The target was retinal rod rhodopsin-sensitive cGMP 3',5'-cyclic phosphodiesterase subunit delta.

Target sequence: MNLRDAETGKILWQGTEDLSVPGVEHEARVPKKILKCKAVSRELNFSSAEQMEKFRLEQKVFFKGQCLEEWFFEFGFVIPNSMNTWQSLIEAAPESQMMPANVLTGNVVIETKFYDDNLLVSTSRVRLFYV

Starting nanobody, numbered sequentially along the chain: QVQLVESGGGLVQAGGSLRLSCAASGFTVYEKVMYWYRQAPGKEREWVAAIIRGSDLTEYADSVKGRFTISRDNAKNTVYLQMNSLKPEDTAVYYCYVHYYPGYWGQGTQVTVSA

This is the structural model for those sequences.
Amino acid sequence: MNLRDAETGKILWQGTEDLSVPGVEHEARVPKKILKCKAVSRELNFSSAEQMEKFRLEQKVFFKGQCLEEWFFEFGFVIPNSMNTWQSLIEAAPESQMMPANVLTGNVVIETKFYDDNLLVSTSRVRLFYV
Amino acid sequence: QVQLVESGGGLVQAGGSLRLSCAASGFTVYEKVMYWYRQAPGKEREWVAAIIRGSDLTEYADSVKGRFTISRDNAKNTVYLQMNSLKPEDTAVYYCYVHYYPGYWGQGTQVTVSA
């Protein structure tokens, strides 16, 4: 998965591990400067052994166990064993509208629920560290 | 329909206290993360405090910890910033903010701390 500054196209973070694996809390170390971006472009590469009619995500951003934000993204139809690239735009509040990195680091968990329409396929959790 | 109205700013001597109010309409303050920001002349707007939705969890910038307190009165749908032991460097326009997409700002209230 790649994260880019949506205004410049510059890569801010690139992950090689499968953060979608359920049953464990994943960790990700992201640069502090991501908090200053007006918008972030997310590139997600995925495949599925099974056909999906309406692949979508529900994401919650937790701070110390409290949900701060909720996001909804829809991909649609997924061909079995196809290699897919999914680009999503994540608009953050202006830089001054977020708590600083030293308050957020280690206290933010991104919960992602993967759906085929109304069927929950899996749930993944990633704890963020701003470095 | 979302509206935030700050009040309570003014001129105060160093070491003094002020309480800012942010009256909200169009939403319930308990159900949202509510923030205070400030902007001094010639500086970027900076985060001051937050009160987390559905809880009494509060967070503060290091520069104001121990001096400022954010609170919420759900019956009045109002958020407060109690500012004690004020310093000249606290001089700024103070903004209330609610984190939606898009976010909503109040118009701000001026706080001036004289030496």
């Amino acid at each position: 998965m790649n994260l880019r500054d949506a205004e410049t196209g510059k890569i801010l973070w690139q992950g090689t591990e499968d953060l979608s694996v359920p049953g464990v809390e994943h960790e990700a170390r992201v640069p502090k400067k991501i908090l200053k971006c007006k918008a972030v472009s997310r590139e997600l590469n995925f495949s599925s052994a099974e056909q999906m009619e309406k692949f979508r995500l529900e994401q919650k951003v937790f701070f110390k166990g409290q949900c701060l934000e909720e996001w909804f993204f829809e991909f649609g139809f997924v061909i079995p064993n196809s290699m897919n690239t999914w680009q999503s735009l994540i608009e953050a509040a202006p830089e001054s509208q977020m708590m600083p990195a030293n308050v957020l680091t280690g206290n933010v968990v991104i919960e992602t629920k993967f759906y085929d329409d109304n069927l929950l396929v899996s749930t993944s959790r990633v704890r963020l560290f701003y470095v | 329909q979302v509206q935030l109205v700050e009040s309570g700013g003014g001129l105060v001597q160093a070491g003094g206290s002020l309480r800012l109010s942010c009256a909200a309409s169009g939403f319930t303050v308990y159900e949202k993360v509510m923030y205070w920001y400030r902007q001094a002349p010639g500086k970027e707007r900076e985060w001051v405090a937050a009160i987390i939705r559905g809880s009494d969890l509060t967070e503060y910038a290091d520069s104001v910890k121990g001096r400022f307190t954010i609170s919420r009165d759900n019956a009045k749908n109002t958020v407060y910033l109690q500012m004690n032991s004020l310093k000249p460097e606290d001089t700024a326009v103070y903004y209330c903010y609610v984190h939606y997409y898009p976010g909503y700002w109040g118009q701000g209230t001026q706080v001036t701390v004289s030496a």

All structures and binding outcomes described here were predicted by computation, not measured.

## Round 1: Arg53 and Glu59

The nanobody's CDR2 received proline in place of Arg53 and leucine in place of Glu59. Arg53 had hydrogen-bonded to the backbone of target Cys67, while Glu59 lay against target Phe63, Met99 and Val103 and formed a salt bridge with Lys64. Predicted binding was weaker, so the starting design remained the running best. The variant could not be placed reliably, perhaps because neither new side chain could replace the old polar contacts.

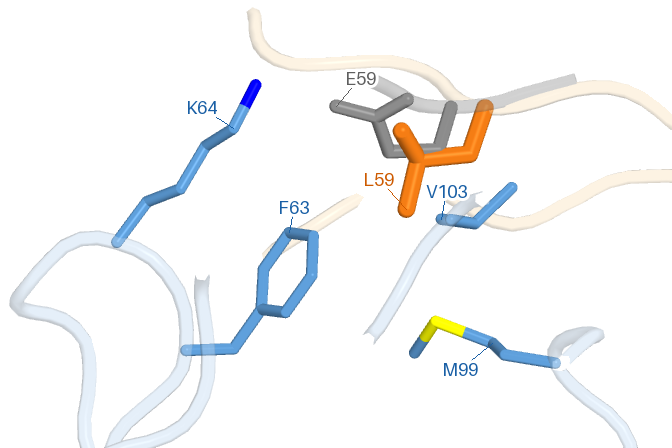
Leucine (orange) in place of Glu59 (gray), with target Phe63, Lys64, Met99 and Val103 in blue. Only one of the repeated predictions is pictured each time, with dashes for its possible hydrogen bonds; only those that persist from model to model count as bonds in the text.

## Round 2: His99

Arginine in place of His99 changed a CDR3 residue that rested on target Ala93. Computed binding went down, and the substitution was dropped. No dependable complex emerged; the longer, positively charged side chain may have been hard to accommodate where the compact ring had sat.

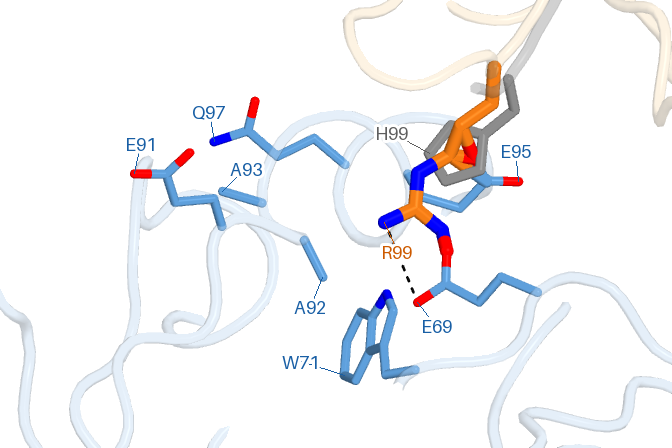
Arginine in place of His99, with target residues including Trp71, Ala93 and Glu95.

## Round 3: Pro102

Glutamate went in place of Pro102, a CDR3 residue with no consistent target contact. The variant was a better predicted binder and became the running best. Glu102 made no lasting contact either, but framework Tyr37 now nestled against target Met98. Removing proline's backbone constraint may have let the nanobody settle differently, an indirect effect at most.

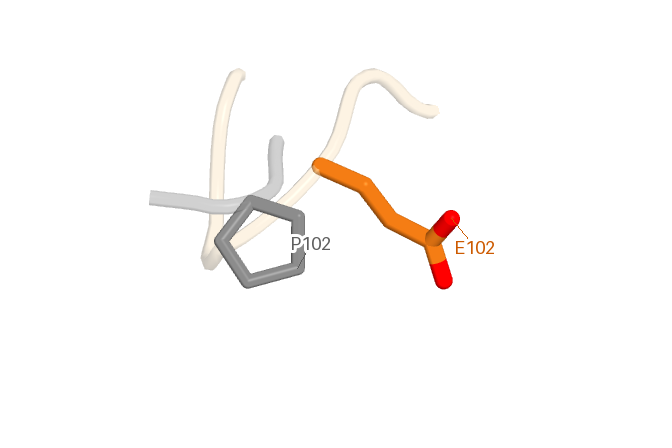
Glutamate in place of Pro102, with no target residue near enough to show.

## Round 4: Lys32 and Leu57

This round put histidine in place of Lys32 in CDR1 and arginine in place of Leu57 in CDR2. The lysine had only grazed target Glu95, whereas the leucine leaned on target Phe63 and Lys64. Predicted binding was much weaker, and both were discarded. There was no trustworthy pose to inspect, but arginine beside the target's lysine plausibly traded hydrophobic packing for charge repulsion. The histidine may also have contributed.

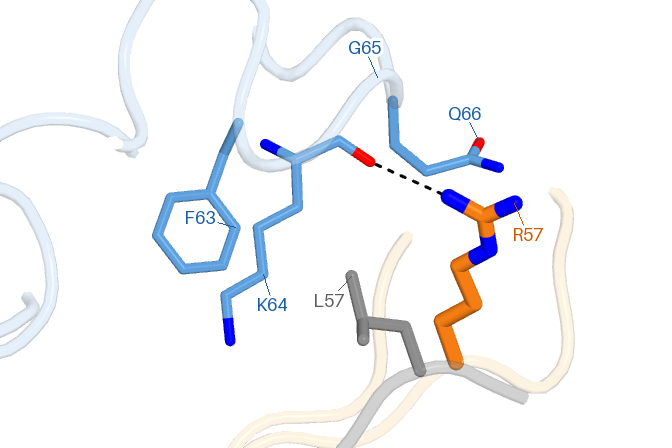
Arginine in place of Leu57, with target Phe63, Lys64, Gly65 and Gln66.

## Round 5: Val33 and Ser55

Serine in place of Val33 came with glutamate in place of Ser55. In the running best, CDR1's Val33 met target Glu95 through packing and a backbone hydrogen bond, and CDR2's Ser55 touched target Gln66. Computed binding fell sharply, and the pair was left behind. The binding geometry was uncertain; lost nonpolar surface at binder position 33 or added charge at 55 could have been responsible.

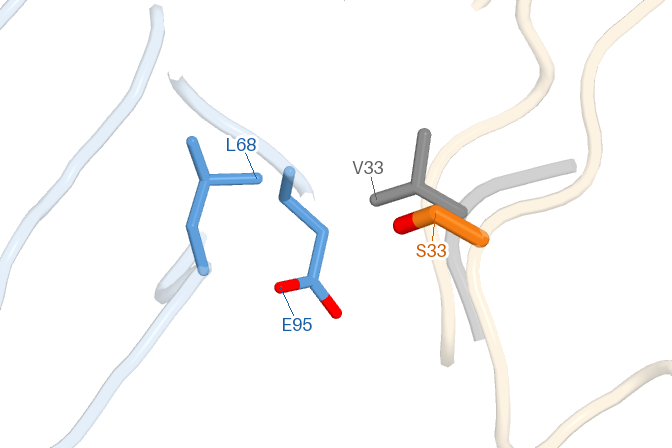
Serine in place of Val33, with target Leu68 and Glu95.

## Round 6: Lys32 and Tyr35

CDR1 took serine in place of Lys32 and aspartate in place of Tyr35. The lysine had brushed target Glu95; the tyrosine had hydrogen-bonded to that residue's backbone and lain against target Met98. This was a far poorer predicted binder and was not kept. No convincing arrangement was found. Removing a positive charge and adding a negative one near the target's glutamate probably made the loop less complementary.

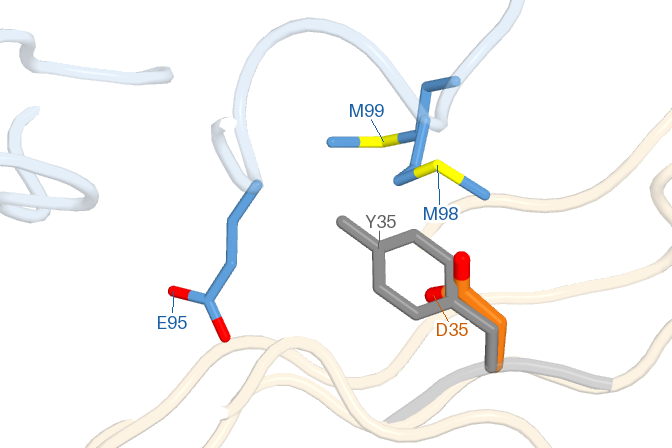
Aspartate in place of Tyr35, overlaid on the earlier design's pose, with target Glu95, Met98 and Met99.

## Round 7: Ile52

The sole substitution was arginine in place of Ile52, a CDR2 residue tucked among target Phe63, Gln66 and Met99. It was expected to hurt binding badly, so isoleucine stayed. Although the variant had no reliable pose, the loss could be assigned to this one position. A long, charged side chain presumably did not suit such a largely hydrophobic patch.

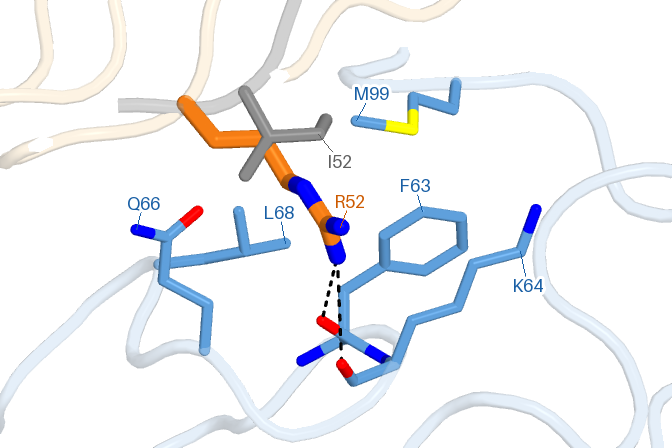
Arginine in place of Ile52, with target residues including Phe63, Gln66 and Met99.

## Round 8: Tyr35 and Tyr97

Glycine went in place of Tyr35 in CDR1, and lysine in place of Tyr97 in CDR3. Both rings had contacted target Met98, and Tyr35 also bonded to the backbone of target Glu95. Computed binding went up, making this the running best.

Gly35 scarcely reached target Met98, but Lys97 packed against it, as binder Val33 now did. The hydrogen bond to that methionine's backbone passed from framework Tyr37 to Trp47, while those two lost their packing on target Met98 and Met99, respectively. Binder Lys32 gained a salt bridge to target Glu95. Shedding aromatic bulk may have let this stretch of target sit more favorably, though neither substitution was tested alone.

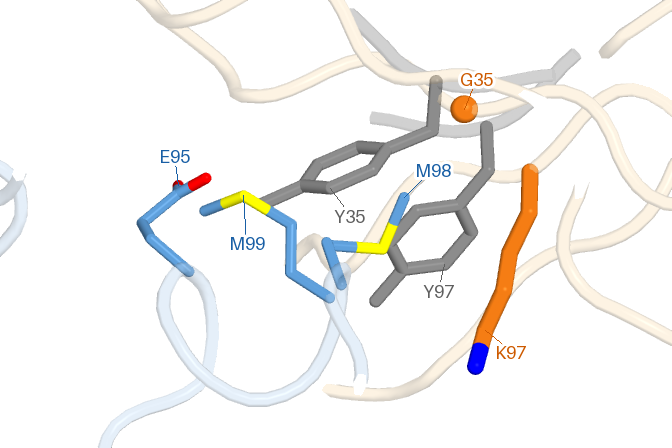
Glycine in place of Tyr35 and lysine in place of Tyr97, with target Glu95, Met98 and Met99.

## Round 9: Val33

Leucine in place of Val33 enlarged a CDR1 residue that touched target Glu95 and Met98. Predicted binding was essentially unchanged, and valine was retained. Leucine preserved those contacts, including the backbone hydrogen bond, and also reached target Leu68 and Met99. Meanwhile, the salt bridge to target Glu95 moved from binder Lys32 to Arg53, and the bond to target Met98 returned from binder Trp47 to Tyr37. The gains and losses apparently balanced.

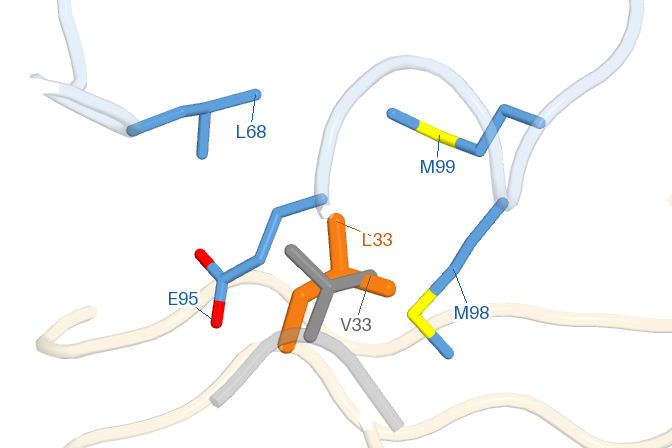
Leucine in place of Val33, with target Leu68, Glu95, Met98 and Met99.

## Round 10: Gly54 and Gly103

Asparagine in place of Gly54 was paired with serine in place of Gly103. The CDR2 glycine had skimmed target Gln66, and the CDR3 glycine had no persistent partner. Predicted binding was stronger, and both substitutions entered the running best. Asn54 still only skimmed the glutamine, Ser103 found no steady partner, and binder His99 lost its packing against target Met98. These contacts did not explain the gain.

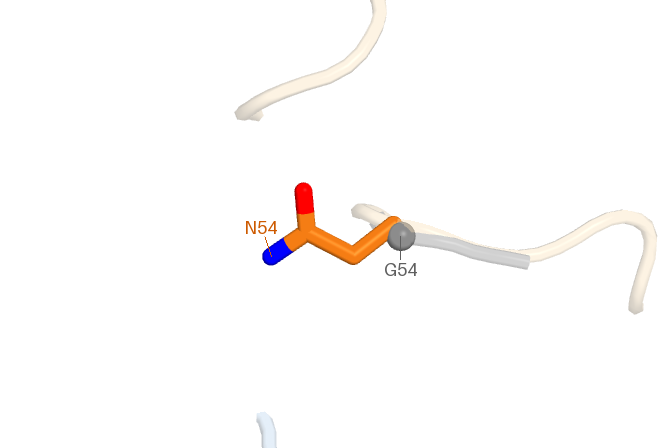
Asparagine in place of Gly54, with no target residue close enough to draw.

## Round 11: Lys32 and Ser55

The binder received tryptophan in place of Lys32, the salt-bridge partner of target Glu95, and glycine in place of Ser55, which rested on target Gln66. The result was a poorer predicted binder and was set aside. Trp32 lay against target Pro94, while Gly55 made no stable contact. The binder also lost Val33's backbone hydrogen bond and Ile52's contact with target Gln66. New CDR3 contacts with target Gln97 and Met98 seemingly could not offset these losses and the missing salt bridge.

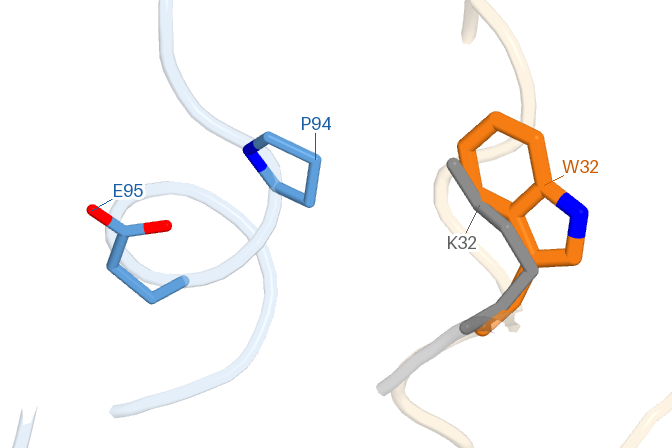
Tryptophan in place of Lys32, with target Pro94 and Glu95.

## Round 12: Val33 and Ile52

Histidine went in place of binder Val33, and tyrosine in place of Ile52. The valine had engaged target Glu95 and Met98, the isoleucine target Phe63, Gln66 and Met99. Computed binding dropped steeply, leaving the running best as it was. The complex could not be modelled with confidence. Rigid, more polar rings may have fitted poorly at one or both of these aliphatic positions.

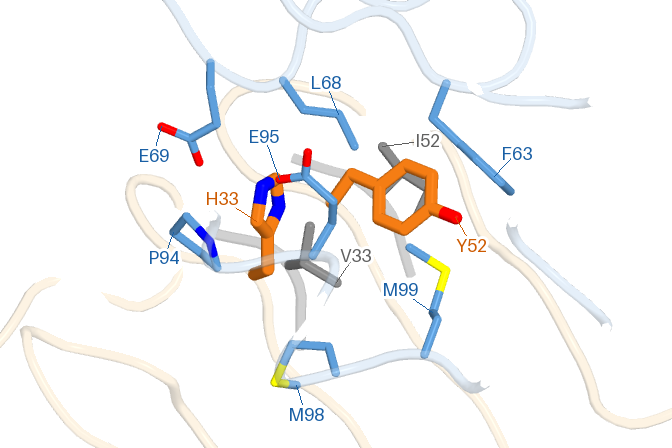
Histidine in place of Val33 and tyrosine in place of Ile52, with target residues including Phe63, Glu95, Met98 and Met99.

## Round 13: Gly35 and Glu59

Aspartate in place of binder Gly35 accompanied serine in place of Glu59. The glycine had lightly touched target Met98; the glutamate had paired with target Lys64 and lain along Phe63, Met99 and Val103. Predicted binding was far weaker, and neither was carried forward. No clear binding mode appeared. Serine probably sacrificed both packing and charge pairing, while aspartate again put an acid near target Glu95.

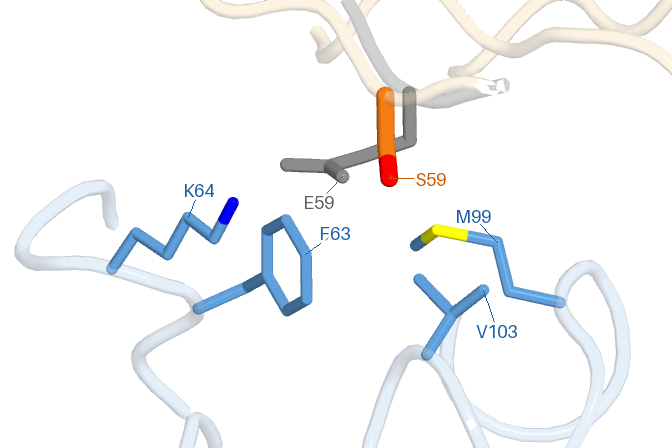
Serine in place of Glu59, with target Phe63, Lys64, Met99 and Val103.

## Round 14: Ile52 and Leu57

CDR2 took arginine in place of Ile52 and tyrosine in place of Leu57. Both old residues had contacted target Phe63, with the isoleucine also meeting Gln66 and Met99, and the leucine Lys64. The pair was expected to hurt binding greatly and was rejected. Arg52 instead lay against target Leu68, and Tyr57 against target Gln66. Despite new contacts, including a salt bridge from binder Arg53 to target Glu69, binder Lys32 and Val33 lost their hold on target Glu95. Given round 7, the arginine alone could have accounted for the decline.

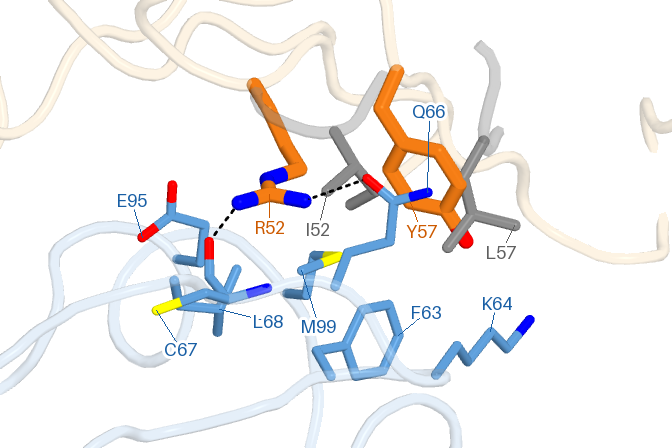
Arginine in place of Ile52 and tyrosine in place of Leu57, with target residues including Phe63, Gln66 and Leu68.

## Round 15: Lys32 and Arg53

Arginine went in place of binder Lys32, and glutamine in place of Arg53. Lys32 had paired with target Glu95, while Arg53 had touched target Glu95 and Leu68 and hydrogen-bonded to the latter's backbone. Computed binding went down, so the running best stood. Yet Arg32 kept the salt bridge, and Gln53 held target Leu68 while adding backbone-mediated hydrogen bonds with Gln66 and Cys67. The contacts offered no clear explanation, though losing a positive charge near target Glu95 may have mattered.

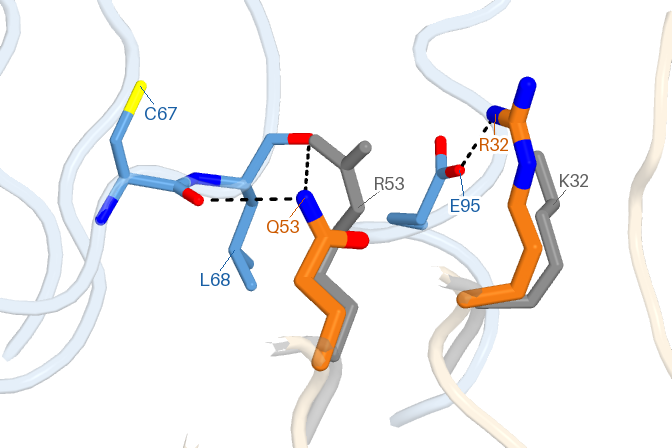
Glutamine in place of Arg53 and arginine in place of Lys32, with target Cys67, Leu68 and Glu95.

## The overall design and what the predictions favored

The best design came from round 10 and carried Gly35, Asn54, Lys97, Glu102 and Ser103. It was a far better predicted binder than the start, although its interface was modelled with only moderate confidence.

Its sequence: QVQLVESGGGLVQAGGSLRLSCAASGFTVYEKVMGWYRQAPGKEREWVAAIIRNSDLTEYADSVKGRFTISRDNAKNTVYLQMNSLKPEDTAVYYCKVHYYESYWGQGTQVTVSA

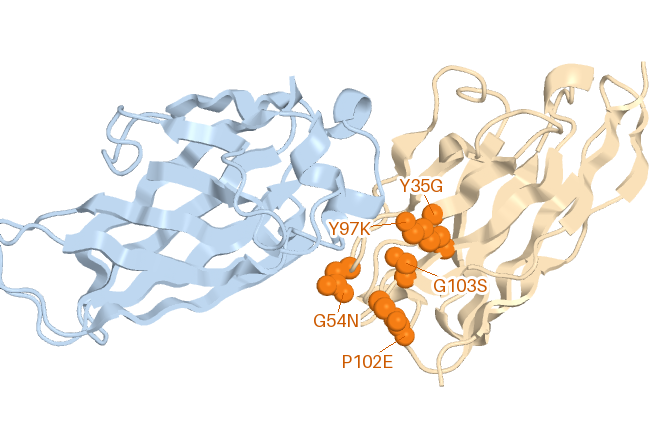
The whole final complex, with the target pale blue, the binder pale orange and side chains that differ from the start as orange spheres.

The predictions favored aliphatic side chains at binder positions 52 and 57 against target Phe63, with Ile52 also reaching target Met99. Beside them, binder Glu59 combined packing with a salt bridge to target Lys64. Around target Glu95 and Met98, the preferred binder had positive residues at 32 and 53, valine or leucine at 33, and glycine at 35 together with lysine at 97. Framework Trp47 supplied a hydrogen bond to the backbone of target Met98 and contacts with Pro100 and Val103. Away from the main contacts, binder Glu102 and the Asn54 and Ser103 pair were expected to help.

The clearest things to avoid were arginine at binder position 52 and, less severely, at 99. Evidence from paired substitutions also argued, less firmly, against aspartate at 35, polar residues at 33, and giving up Lys32, Arg53, Leu57 or Glu59. Extra contacts alone did not ensure stronger predicted binding.